# Designing an antibody against holo-[acyl-carrier-protein] synthase

The target is holo-[acyl-carrier-protein] synthase from Streptococcus pneumoniae serotype 4, the enzyme that activates acyl carrier protein for fatty acid synthesis. Its site is a mostly helical surface that mixes aromatic, polar and charged side chains.

Target sequence: MIVGHGIDIEELASIESAVTRHEGFAKRVLTAQEMERFTSLKGRRQIEYLAGRWSAKEAFSKAMGTGISKLGFQDLEVLNNERGAPYFSQAPFSGKIWLSISHTDQFVTASVILEENHES

Starting antibody Fv: VH: QVQLVQSGAEVKKPGASVKVSCKAFGYTFTKYDLHWVRQAPGQGLEWVGWIEPKKGETKYAQKFQGRVTMTRDTSISTAYMELSRLRSDDTAVYYCARALSPSNPGILAVWGQGTMVTVSS VL: DIQMTQSPSSVSASVGDRVTIACRASQDIFHFLNWYQQRPGKAPQLLIYAADTLQSGVPSRFSGSGSGTDFTLTINSLQPEDFATYYCQQDLDDPFTFGGGTKLEIK

A model of the two together, with the target as the first chain:
Amino acid sequence: MIVGHGIDIEELASIESAVTRHEGFAKRVLTAQEMERFTSLKGRRQIEYLAGRWSAKEAFSKAMGTGISKLGFQDLEVLNNERGAPYFSQAPFSGKIWLSISHTDQFVTASVILEENHES
Amino acid sequence: QVQLVQSGAEVKKPGASVKVSCKAFGYTFTKYDLHWVRQAPGQGLEWVGWIEPKKGETKYAQKFQGRVTMTRDTSISTAYMELSRLRSDDTAVYYCARALSPSNPGILAVWGQGTMVTVSS
Amino acid sequence: DIQMTQSPSSVSASVGDRVTIACRASQDIFHFLNWYQQRPGKAPQLLIYAADTLQSGVPSRFSGSGSGTDFTLTINSLQPEDFATYYCQQDLDDPFTFGGGTKLEIK
């Protein structure tokens, strides 16, 4: 049974400005493992990665109905599986978490669906 | 049960220094940033700085740079703010405030009762 | 530094009224905007954080909205105990600056 749904959209330019103007911005958003991937990327890919993680974490918090501040960005972790698809490796939800991240030259968006395991 | 208890009111002359304490109760002192915020009589809130208690790292607002020192003693869960070369416009209530969470270090969720510092000749 | 501008500086209203208070940031601060209530002679208290999230124990008549640079605090049914000064504050980056405050007076 689906118990939550959240979406988020963010301008890449806004994320780029934040990371450029505020030295600690990426560290506030990303876990240590995510940060390792972030620092290995360059240019547009680096900004897309950060914006994707930001949007995914915001979308998750909306799906939970709690807002990101109660959960904190560091309580959530988004990694890529063997096929390159993003997934939550760390989150305070025990059921299935469905995540999709998409972007254009200007925007990133994420969609999160929360599903309980026992509705078969 | 989370609580911040500050030292008592101080009266100082211009040129002196003051050291205000803030004792933490009910939580792991080293896990949360502590901020200092002041309020002159009839005026708004002014951010002074923060201290990260585990490593002792600090940041101060530019106007206080060189006059303020924030320290802590982790063995007694107490933070301190010392302001030197006092002048009359330093007269204010000084608050300590604890961050909401480690991941929300700038959201000021728990406030001490305030310490009135009066600077007069 | 990120400058926070509140308006109005004061407002008078009657019990039961709906009151709105505005806060503007000098640059994009996303959701990193908090609201505090300070009753006379008391320490400030956190009301709302992350623009729209109520702190535990805060009555539902308080709400926050906005993102980016423009933010609003709303009190939907003003009560006598809401007589206080309200401050916005950004927590995107240090220095964690406050708005100038809005004094709410009850007529």

Every structure here is computed, as is every verdict on whether a mutation helps, harms or leaves binding alone; nothing is measured. Antibody residues are labelled heavy or light and numbered sequentially along each chain. Unlabelled residues belong to the target. Each step is compared with the working design, the best so far.

## Heavy CDR3 and the light chain around R28

Step 1 makes heavy N104W, and the modelled interaction gets much stronger. The asparagine only grazes S69 and G72, whereas tryptophan lies against I68, S69 and F73 and hydrogen-bonds to the L71 backbone. Its broad indole ring probably covers nonpolar surface while offering an NH to the main chain. Although heavy S103 loses Q74 and light T53 loses K70, this becomes the working design.

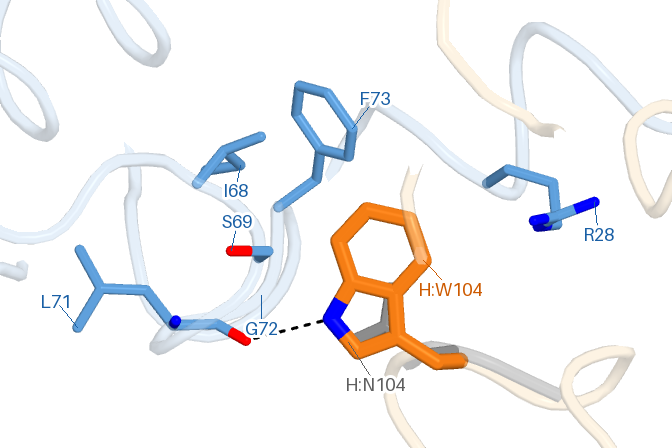
Heavy N104W near I68, S69, L71 and F73, with the old side chain gray, the new one orange and target residues blue. In every panel, a dashed line is a polar contact in that particular model; only those that persist from model to model count as bonds in the text.

Step 2, light D91W, underperforms badly in silico. This light CDR3 aspartate holds R28 through a salt bridge and a backbone hydrogen bond. With tryptophan, the antibody cannot be placed reliably, plausibly because a bulky neutral ring replaces the arginine's charge partner. The aspartate stays.

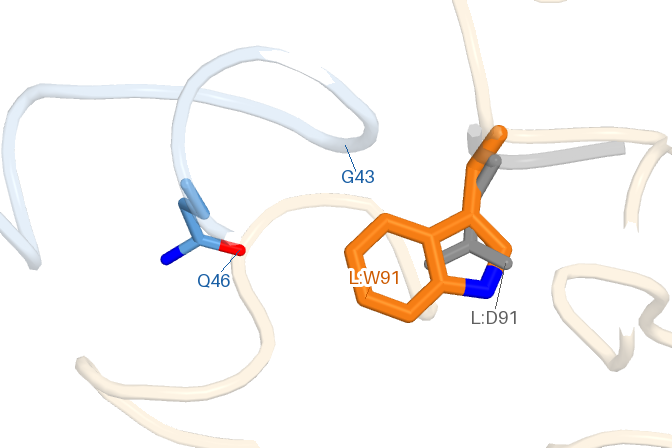
Light D91W, with the old binder laid onto the new pose and target G43 and Q46 drawn.

With heavy W104V in step 3, the modelled interaction becomes far weaker. Valine merely brushes S69 and G72, giving up I68, F73 and the bond to L71. Other contacts shift both ways, but the short, branched side chain seems unable to span this patch. Tryptophan is retained.

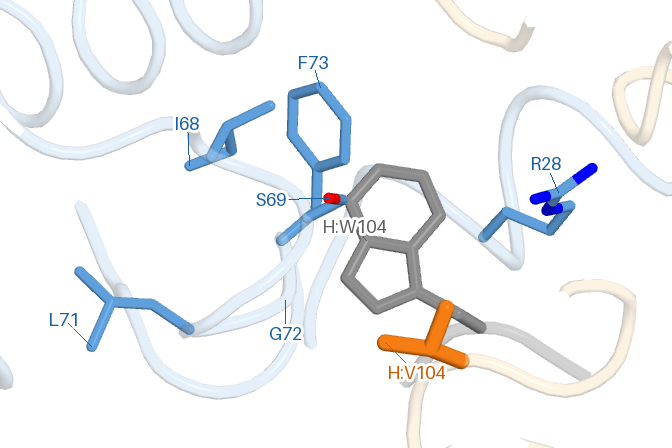
Heavy W104V beside target I68, S69, G72 and F73.

Step 4 tries light F32V, which underperforms by a wide margin in silico. In light CDR1, the phenylalanine rests against R28 and W54, and a flat ring suits both neighbours. The valine variant yields no trustworthy complex, perhaps for want of that surface, and is dropped.

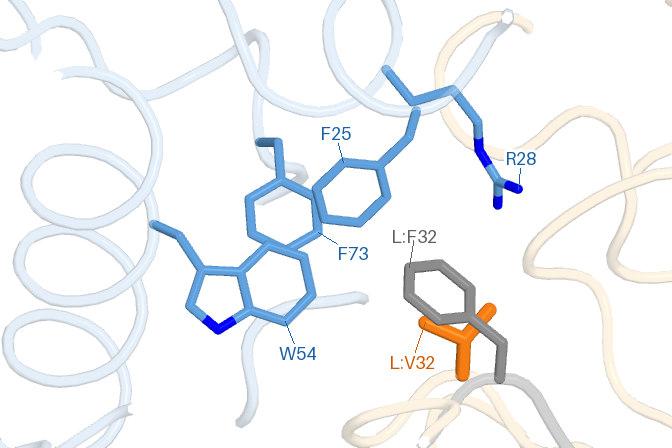
Light F32V among target F25, R28, W54 and F73.

## The surface from E58 to D75

Step 5 combines heavy S103N + light A50N and outperforms the working design in silico. The serine has only marginal contact, but heavy N103 lies against G72 and hydrogen-bonds to D75 and the L71 backbone. In light CDR2, the alanine hardly reaches S69, while light N50 both contacts it and hydrogen-bonds to it. The longer amides appear to bridge gaps to polar partners, though heavy P105 loses R28. Both mutations are carried forward, and neither can be credited alone.

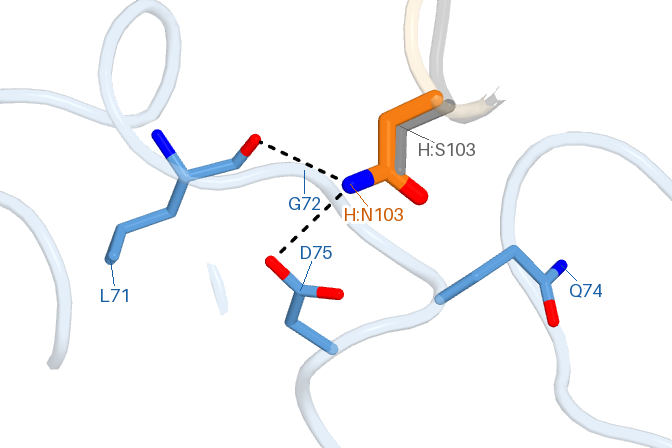
Heavy S103N with target L71, G72, Q74 and D75.

In step 6, light H31Y + light T53S leaves the modelled interaction about the same. Tyrosine preserves the histidine's hydrogen bond to E58 and adds packing against W54, E58 and I68. Serine keeps the threonine's bond to S69 but loses its packing. Gains and losses may cancel, or each mutation may matter little. Neither is adopted.

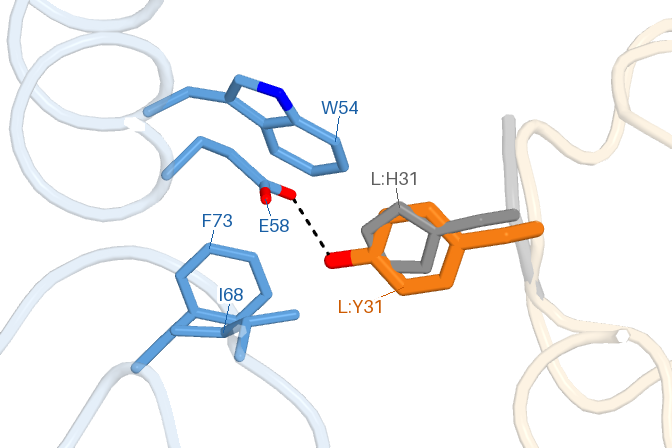
Light H31Y facing target W54, E58, I68 and F73.

Step 7 introduces light H31K, and the modelled interaction weakens sharply. Lysine might seem a natural partner for E58, yet no dependable arrangement emerges. Since histidine and tyrosine both bond to E58, a ring bearing a polar group may fit better than a flexible charged chain. Histidine remains.

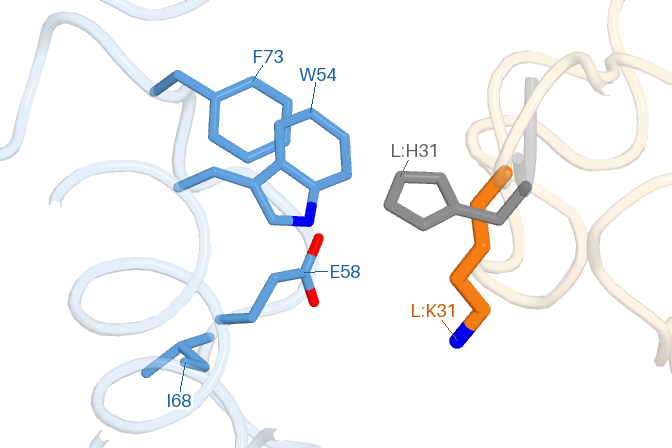
Light H31K shown with target W54, E58, I68 and F73.

## The light chain's rim and heavy CDR3

Light Q27Y, in step 8, underperforms in silico. The light CDR1 glutamine hydrogen-bonds to H22, whereas tyrosine leans on R21 and H22 without that bond. Light I2 also loses H22. The polar link seems worth more than the packing gained here and elsewhere, and glutamine is kept.

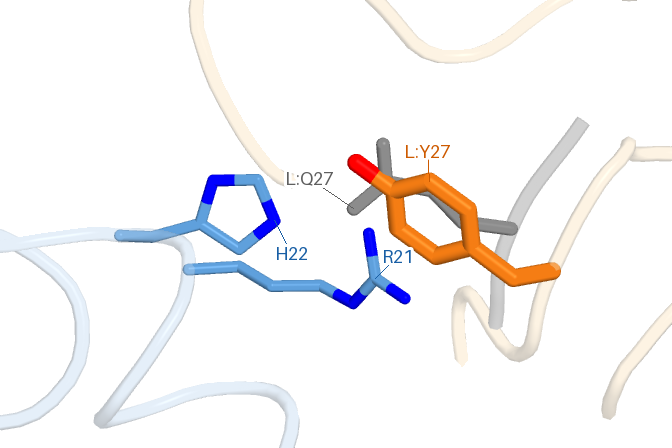
Light Q27Y next to target R21 and H22.

Step 9 makes heavy W104Y, giving a much weaker modelled interaction. In the working design, tryptophan covers I68, S69, G72 and F73 and bonds to the backbones of S69 and L71. The tyrosine variant has no reliable placement and is set aside. Aromaticity alone is apparently insufficient: tyrosine is smaller and positions its hydrogen-bond donor differently.

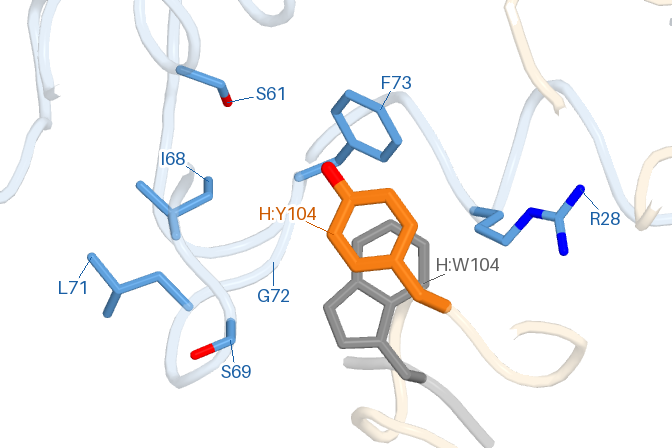
Heavy W104Y amid target S61, I68, S69, L71 and F73.

In step 10, heavy W104S greatly underperforms in silico. The complex is too uncertain for new contacts to be read, but serine is presumably too small to replace the indole against I68 and F73. The working design is unchanged.

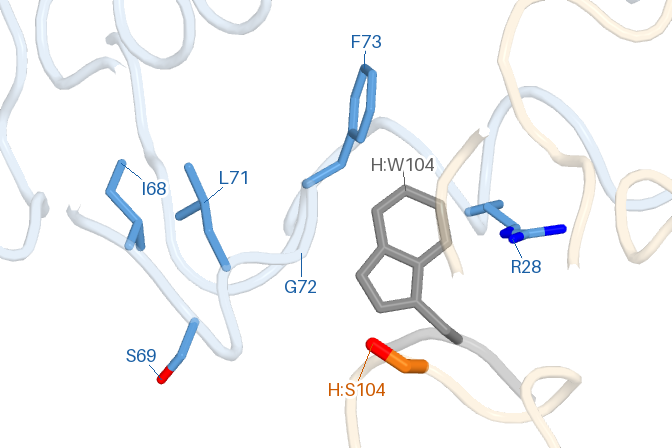
Heavy W104S alongside target I68, S69, L71 and F73.

Step 11 brings light D93N, and the modelled interaction gets weaker. Both versions of this light CDR3 residue touch H22 and hydrogen-bond to it, so the local contacts do not explain the result. The missing negative charge may matter, as may the loss of the bond between heavy N103 and D75. Aspartate stays in place.

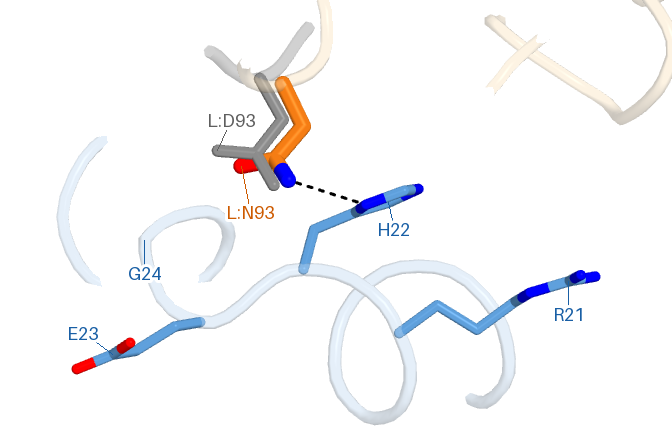
Light D93N near target R21, H22, E23 and G24.

Heavy W104L, at step 12, underperforms severely in silico. Leucine meets K70, L71 and G72 but leaves I68, S69 and F73, and its side chain cannot donate a hydrogen bond. Neighbouring heavy residues pick up K70 and Q74, while light F30 loses I15 and F25, suggesting that the whole antibody shifts. The mutation is discarded.

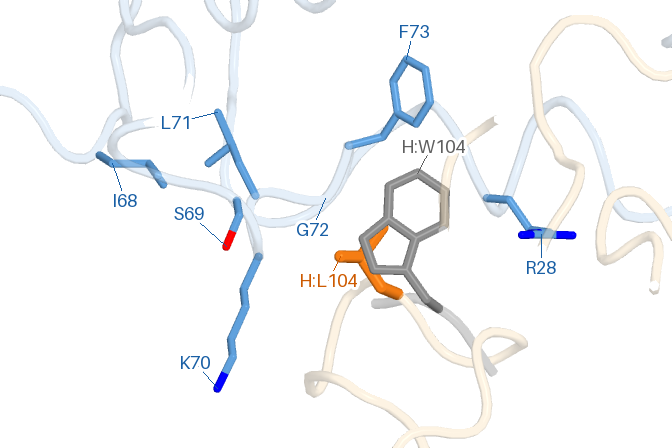
Heavy W104L with target I68, K70, L71, G72 and F73.

Step 13, light D28Q, slightly outperforms the working design in silico. The light CDR1 aspartate hydrogen-bonds to S14, whereas glutamine only skims it, so the contacts offer no explanation for the small gain. Glutamine joins the working design.

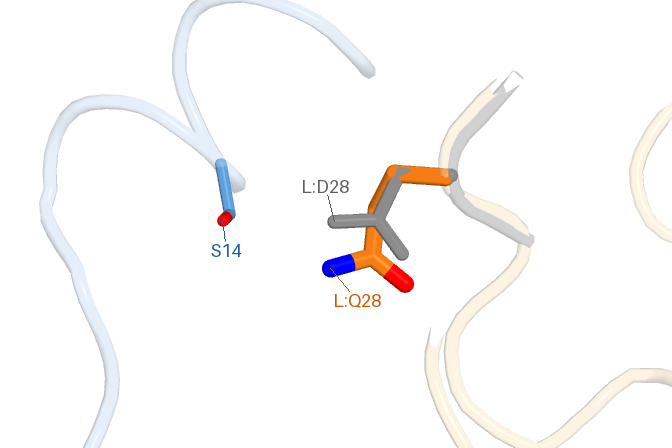
Light D28Q beside target S14.

With heavy W104M in step 14, the modelled interaction gets far weaker. Tryptophan's packing and its bond to the S69 backbone give way to a faint contact with S69. Light H31 and light N50 also lose their hydrogen bonds. A flexible hydrophobic chain seems a poor substitute for the rigid indole, which is kept.

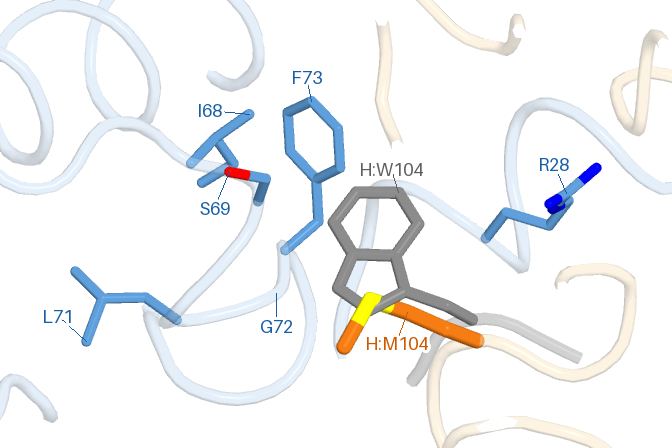
Heavy W104M among target I68, S69, G72 and F73.

## The whole interface

The best design carries heavy S103N + heavy N104W + light D28Q + light A50N. It far outperforms the starting antibody in silico, and its interface is predicted with confidence.

Final sequence: VH: QVQLVQSGAEVKKPGASVKVSCKAFGYTFTKYDLHWVRQAPGQGLEWVGWIEPKKGETKYAQKFQGRVTMTRDTSISTAYMELSRLRSDDTAVYYCARALSPNWPGILAVWGQGTMVTVSS VL: DIQMTQSPSSVSASVGDRVTIACRASQQIFHFLNWYQQRPGKAPQLLIYNADTLQSGVPSRFSGSGSGTDFTLTINSLQPEDFATYYCQQDLDDPFTFGGGTKLEIK

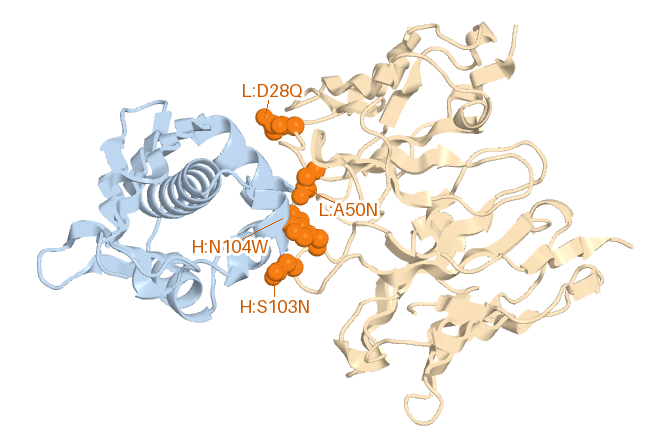
The final complex, with the target pale blue, the antibody pale orange and side chains that differ from the start as orange spheres.

The predictions most clearly favor tryptophan at heavy 104, probably because it combines broad packing on I68 and F73 with hydrogen bonding to the backbone. Asparagine, valine, tyrosine, serine, leucine and methionine all fare far worse there. Nearby, asparagines at heavy 103 and light 50 are favored as a pair, reaching D75 and S69.

On the light chain, the predictions favor aspartate at light 91 for R28, an aromatic at light 32 against W54, and a hydrogen-bonding ring at light 31 for E58. Around H22, they prefer light Q27 to tyrosine and light D93 to asparagine, while the preference for light Q28 is slight. Light F30 and light L92 supply further modelled packing around F25, though neither is varied.

The changes to avoid, on these predictions, are replacing the indole at heavy 104, trading the R28 salt bridge for bulk, shrinking light F32, and placing lysine at light 31 simply because a glutamate lies opposite.